Q: The target is dUTP diphosphatase.

Target sequence: MKKKIEKKKVVKKTKKEETKFVLEVKKVSEGAFLPEYMFDTDVGLDLRAQETVSIHPLEQQTVKTGIAVKIPEGHVGLIRDRVGIVSKMGVHTAAGTFDSAYTGEVSVVLVNLGEGQIEIEKGMRIAQLVIIPVRRVSVKEVSNLSVTQRGEKSFGSTGFKERFEELNKLSKEIKSK

Starting binder: MIDEALERLRRLYEAHGSNPELRYVLDLAQNAMLNSLRNGVLQGSSDREAGAALNVILDRAERNIARIAEEQRRRS

Computed backbone of the complex, before any changes:
Amino acid sequence: MKKKIEKKKVVKKTKKEETKFVLEVKKVSEGAFLPEYMFDTDVGLDLRAQETVSIHPLEQQTVKTGIAVKIPEGHVGLIRDRVGIVSKMGVHTAAGTFDSAYTGEVSVVLVNLGEGQIEIEKGMRIAQLVIIPVRRVSVKEVSNLSVTQRGEKSFGSTGFKERFEELNKLSKEIKSK
Amino acid sequence: MIDEALERLRRLYEAHGSNPELRYVLDLAQNAMLNSLRNGVLQGSSDREAGAALNVILDRAERNIARIAEEQRRRS
Repeated sequence: MKKKIEKKKVVKKTKKEETKFVLEVKKVSEGAFLPEYMFDTDVGLDLRAQETVSIHPLEQQTVKTGIAVKIPEGHVGLIRDRVGIVSKMGVHTAAGTFDSAYTGEVSVVLVNLGEGQIEIEKGMRIAQLVIIPVRRVSVKEVSNLSVTQRGEKSFGSTGFKERFEELNKLSKEIKSK
Repeated sequence: MIDEALERLRRLYEAHGSNPELRYVLDLAQNAMLNSLRNGVLQGSSDREAGAALNVILDRAERNIARIAEEQRRRS
């Protein structure tokens, strides 16, 4: 029936861990690197560059991974910064979101916030892919919404205030642990 | 400390936010700080660890701001 089933078996050669969900991965370029957790406590799968790309200061570049993935149903894939490349090079992701319907090549948008040109080499670990469950909702039209802090406020701050509110929310989340 | 880094970002916007080239640097830094804190939540970072990461981002942003501001003065 399918070579895809056989490739999935090869990926799982070690003693099987019981997981409820599987990330299906197809190599779309020769020599592409499969995503992997490096340590048992990692929250994300390492993504590696398929190509060599130079990124000038304050520039952004799209870096191909050479893989396509199928995110498990009921989940979203999020591209997150990887600490090593952030701390050593000042390179960050511009964020990325993949739902279960997207099956094209995974690309990572990188931004160089450092002062010097950075070269991303093929095989370099450039980001992590975090798989998170999401809930679908029914949509109900209403005439009025419940009062919220953001209620009827326009975006006169052009997103600045909302981003700062998100930063504060994340700060509280970290501190509450 | 995260709160101190967030206040530092606010002051940078107040000082430089009307200058489009400098604001662009701050917008990039703010997005990087969001990503850093999101990772901190996922990884269980302490306030100190998360705050230190934010300050590294801000240090780089300030150096880029200083460089661009100097270049702007020389063009004018």

A: All structures and binding effects here are computed, not measured, and may be mistaken.

Q: The binder's Arg38 lies against target Arg80 and Leu170 and forms a salt bridge with Glu166. Glutamate in place of Arg38 would impair recognition of the target. True?

A: Not true; recognition is predicted to improve. Glu38 forms a salt bridge with Arg80, and the likely benefit is that two positive charges no longer sit together. This mutant becomes the parent, the best design so far and the base for further substitutions.

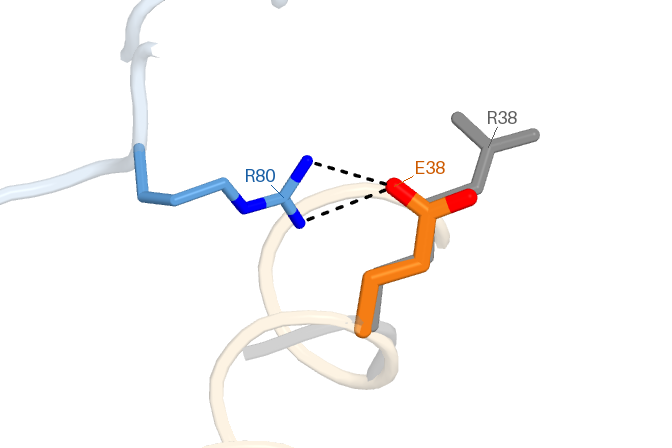
Glutamate in place of Arg38 beside target Arg80, with the old side chain gray, the new one orange and target residues blue. Here and below, any dashes link polar atoms that lie close in one sampled model; the text goes by what most predictions agree on, which may be fewer bonds.

Q: Binder Leu28 packs against target Leu58, Val111 and Leu113, while Asn64 touches Leu58 and hydrogen-bonds to the backbone of Leu113 and Gly114. Say what serine in place of both does to the interaction.

A: It is predicted to loosen it severely, leaving no reliable bound structure. Serine is probably too small and polar to cover that hydrophobic patch, though either substitution could be responsible.

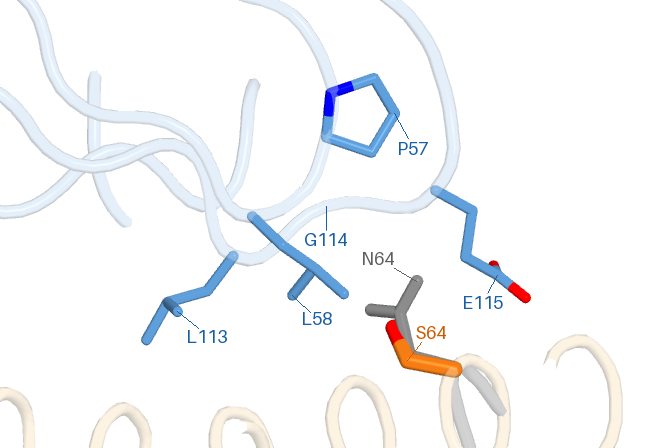
Serine in place of Asn64, near target Leu58, Leu113 and Gly114.

Q: In the binder's second helix, Ser36 grazes target Asp81, Leu37 has no stable contact, and Leu42 rests on Val130. Is alanine in place of Ser36, with phenylalanine in place of Leu37 and isoleucine in place of Leu42, an upgrade over the parent?

A: No, it's a predicted downgrade. The binder shifts, Ala36 makes no lasting contact, Phe37 meets target Phe160, and Ile42 trades Val130 for Val43. Isoleucine's branching near the backbone may fit poorly there, but the three effects can't be separated.

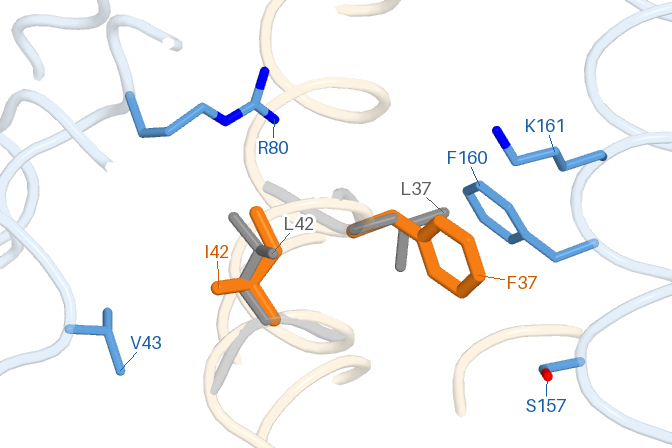
Phenylalanine in place of Leu37 and isoleucine in place of Leu42, with target Val43, Arg80 and Phe160.

Q: Binder Leu37 still lacks a stable partner, and Asn64 holds target Leu58 and the Leu113 and Gly114 backbone. Does alanine in place of Leu37, with histidine in place of Asn64, give better affinity than the parent has?

A: Yes, better predicted affinity, making this the new parent. His64 keeps those contacts and adds target Glu115, perhaps because its ring offers more surface while still hydrogen-bonding. Ala37 touches Phe160, and the binder's first helix moves onto Arg163 and Leu167. Neither substitution can take sole credit.

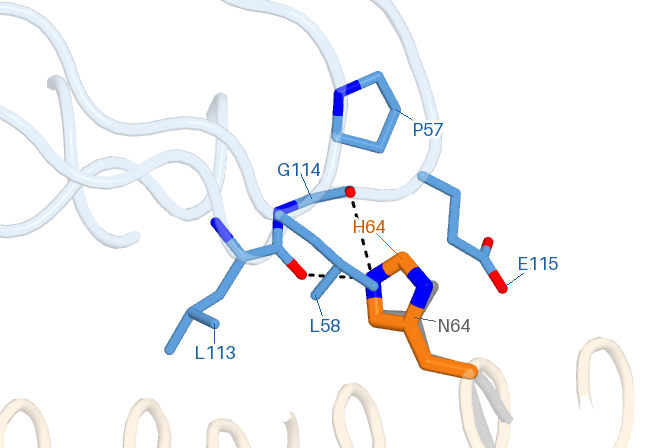
Histidine in place of Asn64, beside target Leu58, Leu113, Gly114 and Glu115.

Q: Binder Asp3 brushes target Arg163. Arg60, in the third helix, lies on Gly90 and hydrogen-bonds to the backbone of Val86 and Ser87. Say whether serine in place of both Asp3 and Arg60 raises binding.

A: It doesn't; it lowers predicted binding. Ser3 still brushes Arg163, but Ser60 only skims target Leu113. Serine likely cannot span the gap to the backbone that arginine reaches.

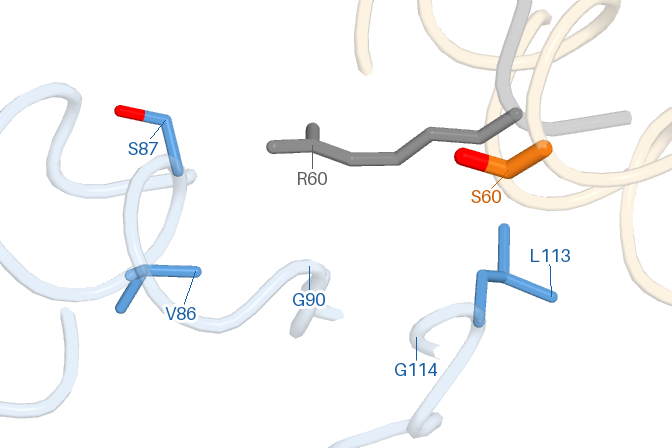
Serine in place of Arg60, with target Val86, Ser87 and Gly90.

Q: Binder Tyr13 rests on target Ser171, Asn31 skims Thr93 and Ala94, and Ser36 skims Asp81. Histidine in place of both Tyr13 and Ser36, with phenylalanine in place of Asn31, would impair recognition. True?

A: True, recognition is expected to suffer. Phe31 packs against target Ala94 and His36 hydrogen-bonds to Asp81, but His13 has no stable partner, and the first helix loses Arg163 and Leu167. Those losses may outweigh the gains.

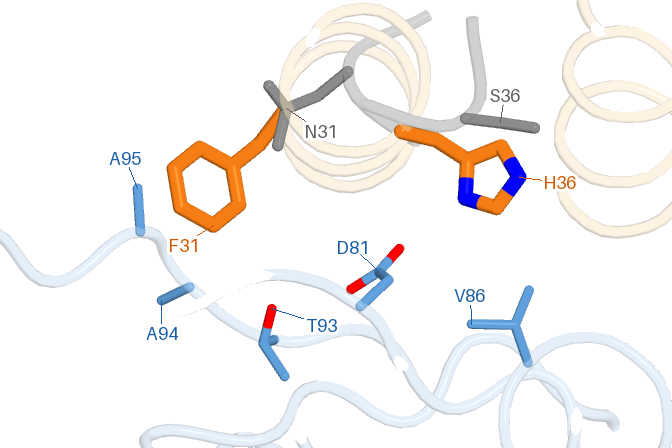
Phenylalanine in place of Asn31 and histidine in place of Ser36, near target Asp81 and Ala94.

Q: Gly17, in a binder loop, grazes target Ile174, and His64 engages Leu58, Leu113, Gly114 and Glu115. Say what alanine in place of Gly17, with glutamine in place of His64, does to the interaction.

A: It loosens the modelled interaction. The binder shifts, and Ala17 finds no partner. Gln64 keeps Leu58 and the Gly114 hydrogen bond but loses Leu113 and Glu115. A flexible amide may suit this loop less well than a ring, though Ala17 could also contribute.

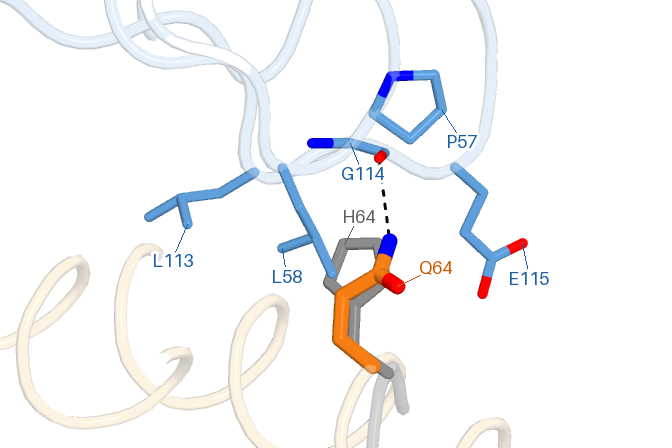
Glutamine in place of His64, beside target Leu58, Leu113, Gly114 and Glu115.

Q: Binder Gln30 contacts target Phe164, Leu167 and Asn168, hydrogen-bonding to the last one's backbone, and Ala32 sits against His92. Is valine in place of Gln30, with serine in place of Ala32, an upgrade?

A: No, it's a large predicted downgrade. The binder shifts, leaving Val30 against target Arg163. Ser32 keeps His92 and hydrogen-bonds to the Thr93 backbone. Valine favors helices poorly, and a buried hydroxyl can cost more than its hydrogen bond repays, so either may matter.

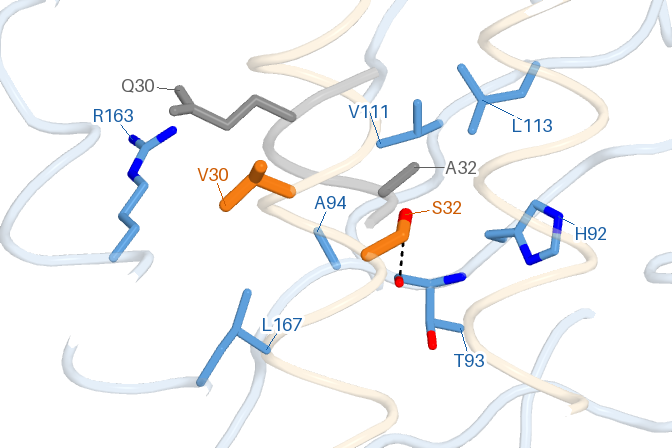
Valine in place of Gln30 and serine in place of Ala32, with target His92, Thr93 and Arg163.

Q: Binder Leu42 now leans on target Arg80, and Ile57 on His92. Does valine in place of Leu42, with glutamine in place of Ile57, give better affinity?

A: No, poorer computed affinity. The binder shifts, Val42 meets target Val43, and Gln57 leaves His92, only brushing Val86 and Leu113. Losing nonpolar cover over the histidine ring is a plausible cause, as is the shorter side chain at 42.

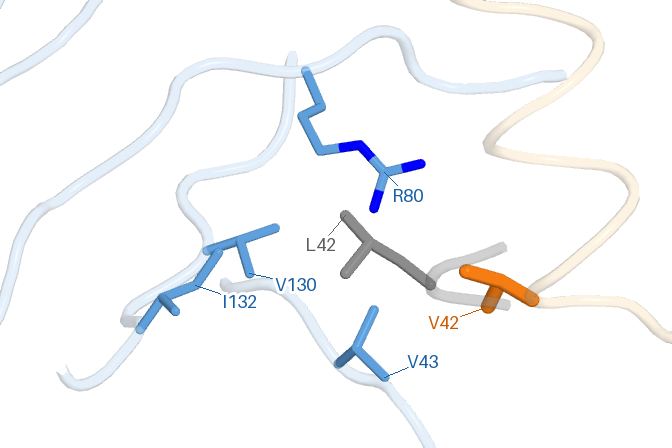
Valine in place of Leu42, near target Val43 and Arg80.

Q: Binder Leu28 covers target Leu58, Val111 and Leu113, and Leu42 touches Arg80. Say whether tryptophan in place of Leu28, with methionine in place of Leu42, raises binding.

A: It doesn't; predicted binding falls. Met42 reaches target Val43 and Val130. Trp28 keeps Val111 but exchanges both leucines for Gln60 and Ala94, suggesting that it is too bulky for the original spot.

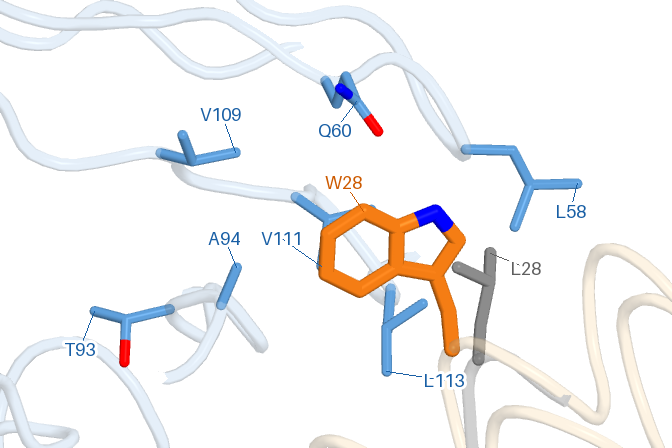
Tryptophan in place of Leu28, among target Leu58, Gln60, Ala94, Val111 and Leu113.

Q: Back to binder Gln30, against target Phe164, Leu167 and Asn168. Glutamate in place of Gln30, alone, would impair recognition. True?

A: Not true; predicted recognition stays steady, and the parent is kept. Glu30 has no stable contact, so the glutamine's contacts seem dispensable. The earlier large drop then probably reflects Ser32 or something particular to valine.

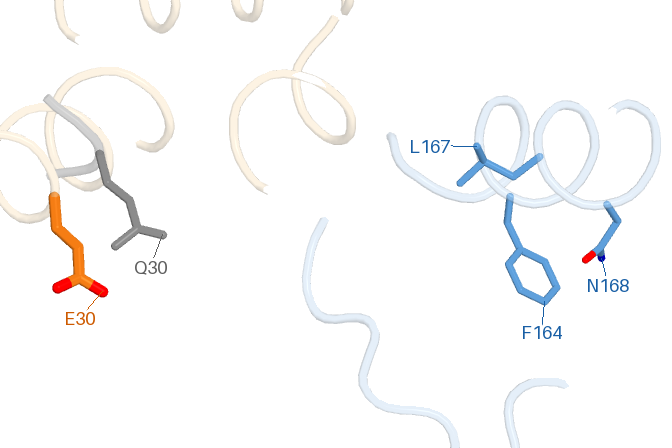
Glutamate in place of Gln30, near target Phe164, Leu167 and Asn168.

Q: Binder Ile2 lightly touches target Ser157 and Phe160, and Ala32 sits against His92. Say what alanine in place of Ile2, with serine in place of Ala32, does to the interaction.

A: It is expected to loosen it. Ala2 makes no lasting contact, and Ser32 stays on His92, this time without a hydrogen bond. Both mutants carrying Ser32 fare worse, hinting that this spot prefers a nonpolar side chain, although neither isolates it.

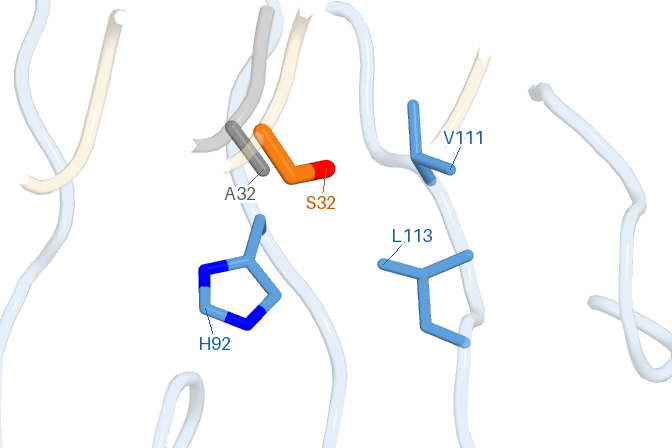
Serine in place of Ala32, beside target His92, Val111 and Leu113.

Q: Binder Asp27 hydrogen-bonds to target Ser171, while Glu38 touches Phe160 and forms salt bridges with Arg80 and Lys161. Is asparagine in place of Asp27, with leucine in place of Glu38, an upgrade?

A: No, it's a sideways move in the predictions, so the parent stays. The binder shifts, Asn27 loses Ser171, and Leu38 packs against Arg80 without any salt bridge. This suggests the earlier gain at 38 owes more to removing arginine than to adding a negative charge.

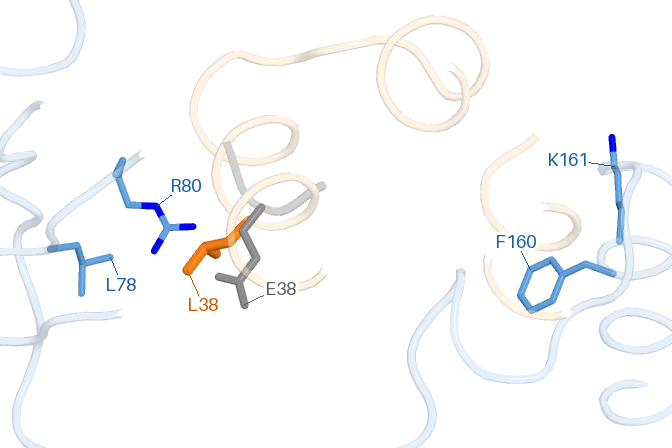
Leucine in place of Glu38, with target Arg80, Phe160 and Lys161.

Q: Binder Gln43 grazes target Val43, Val83 and Gln128, Ile57 rests on His92, and Arg67 grazes Leu58. Does tryptophan in place of Gln43, with glutamine in place of Ile57 and serine in place of Arg67, give better affinity?

A: No, far poorer predicted affinity, and no dependable complex emerges. With no new contacts to read, the cause is unclear, though Gln57 now features in two weaker mutants.

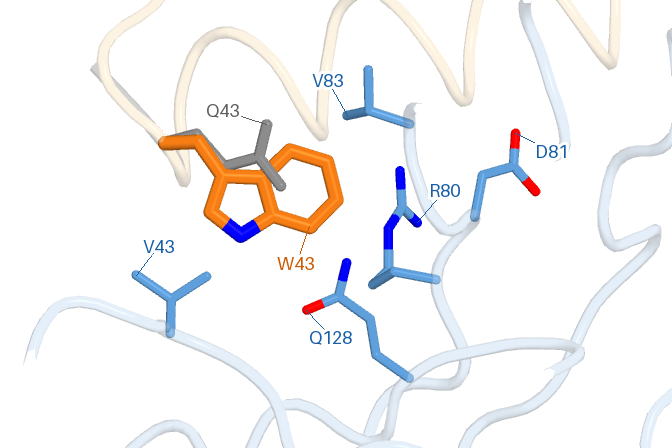
Tryptophan in place of Gln43, near target Val43, Val83 and Gln128.

Q: Binder Leu28 covers target Leu58, Val111 and Leu113, Gly40 has no stable partner, and Leu42 touches Arg80. Say whether isoleucine in place of Leu28, alanine in place of Gly40 and tryptophan in place of Leu42 together raise binding.

A: They do in the predictions, and all three pass into the new parent. Trp42 spreads across target Val43, Leu78, Arg80, Val130 and Ile132, plausibly filling a surface too broad for isoleucine, valine or methionine. Ile28 keeps Val111 and Leu113, Ala40 meets Ile174, and the first helix shifts toward Ser171 and Ile174. The gain belongs to the combination.

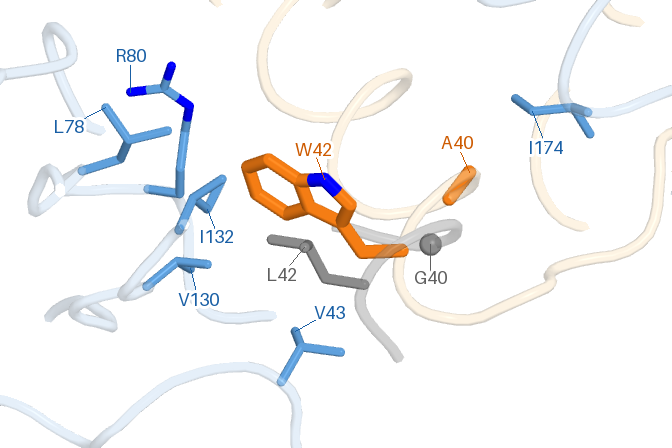
Tryptophan in place of Leu42 and alanine in place of Gly40, with target Val43, Leu78, Arg80, Val130, Ile132 and Ile174.

Q: Binder Ile28 sits on target Val111 and Leu113, and Val41 on Leu170 and Ile174. Tyrosine in place of Ile28, with serine in place of Val41, would impair recognition. True?

A: True, modelled recognition is impaired. Tyr28 adds target Leu58, but Ser41 loses its hydrophobic partners, and binder Tyr24 and Arg60 each lose a hydrogen bond to the target backbone. The lost packing at 41, crowding at 28, or both could explain it.

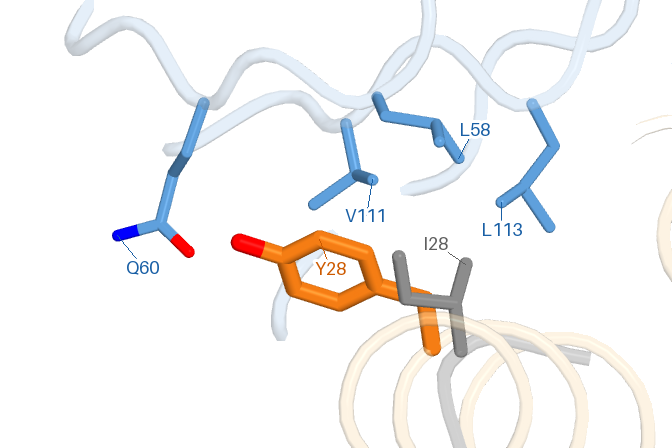
Tyrosine in place of Ile28, among target Leu58, Val111 and Leu113.

Q: Binder Tyr13 now lies against target Phe160, and Ser46, in a loop, grazes Ile174. Say what phenylalanine in place of both does to the interaction.

A: It tightens the predicted interaction, giving a new parent. Phe13 stays on Phe160 and Phe46 still only grazes Ile174, so their own contacts don't explain the gain. Elsewhere, binder Asp27 gains a salt bridge and Gln30 a hydrogen bond with target Arg163, which may help.

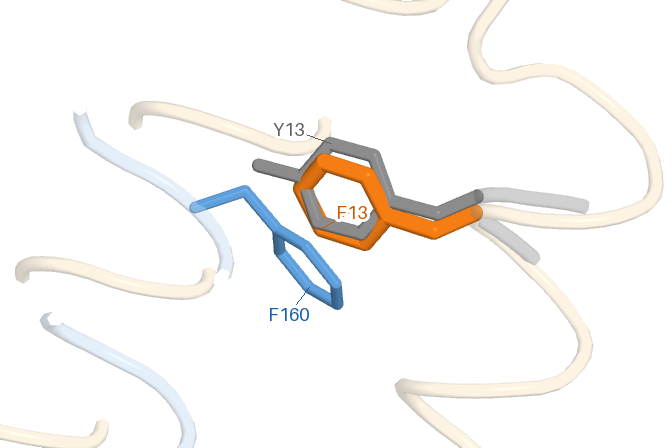
Phenylalanine in place of Tyr13, beside target Phe160.

Q: Binder Ala37 now touches target Leu170. Is leucine in place of Ala37 an upgrade over the parent?

A: No, it's a predicted sideways move, and alanine stays. Leu37 adds target Leu167 while binder Met33 loses it, so the changes may cancel.

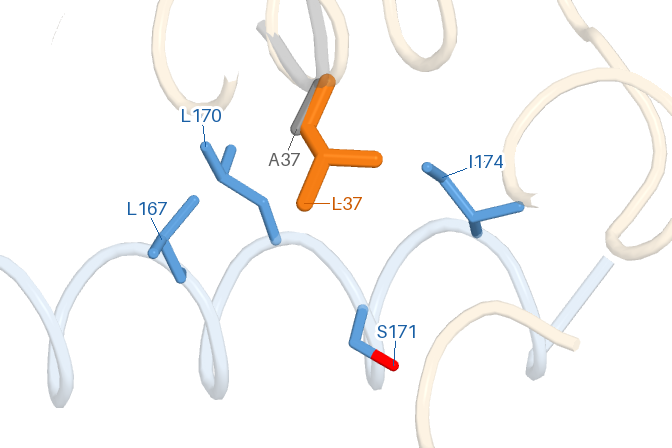
Leucine in place of Ala37, near target Leu167 and Leu170.

Q: Which design is best overall?

A: The current parent, which is predicted to bind far better than the start. It carries Phe13, Ile28, Ala37, Glu38, Ala40, Trp42, Phe46 and His64.

Final binder: MIDEALERLRRLFEAHGSNPELRYVLDIAQNAMLNSAENAVWQGSFDREAGAALNVILDRAERHIARIAEEQRRRS

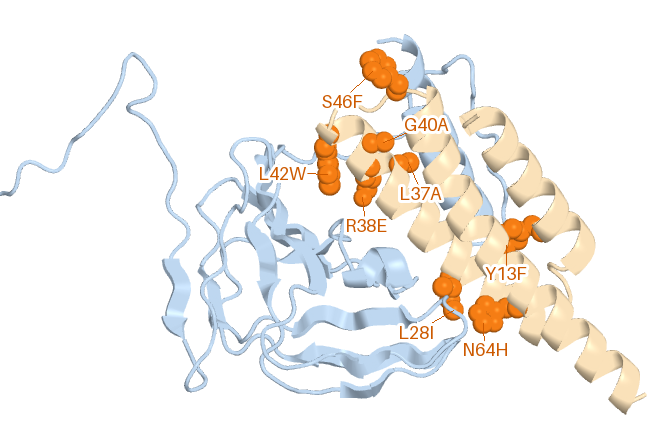
The final complex, with the target pale blue, the binder pale orange and side chains that differ from the start as orange spheres.

Q: What does this target want from a binder?

A: The predictions favor nonpolar side chains matched in size to each patch, though most evidence comes from combined substitutions. That means tryptophan at binder position 42 across target Val43, Leu78, Val130 and Ile132, leucine or isoleucine at 28 on Val111 and Leu113, and Ala32 and Ile57 against His92. Binder Leu6, Phe13, Leu34 and Val41 cover the target's helical face from Phe160 to Ile174, where position 37 accepts alanine or leucine.

Among polar contacts, they favor histidine at 64 and arginine at 60, both reaching target backbone. Position 38 takes glutamate or, apparently, leucine beside target Arg80.

They disfavor arginine at 38, serine or large rings at 28, smaller side chains at 42, serine at 60 or 64, and polar replacements at 32, 41 and 57.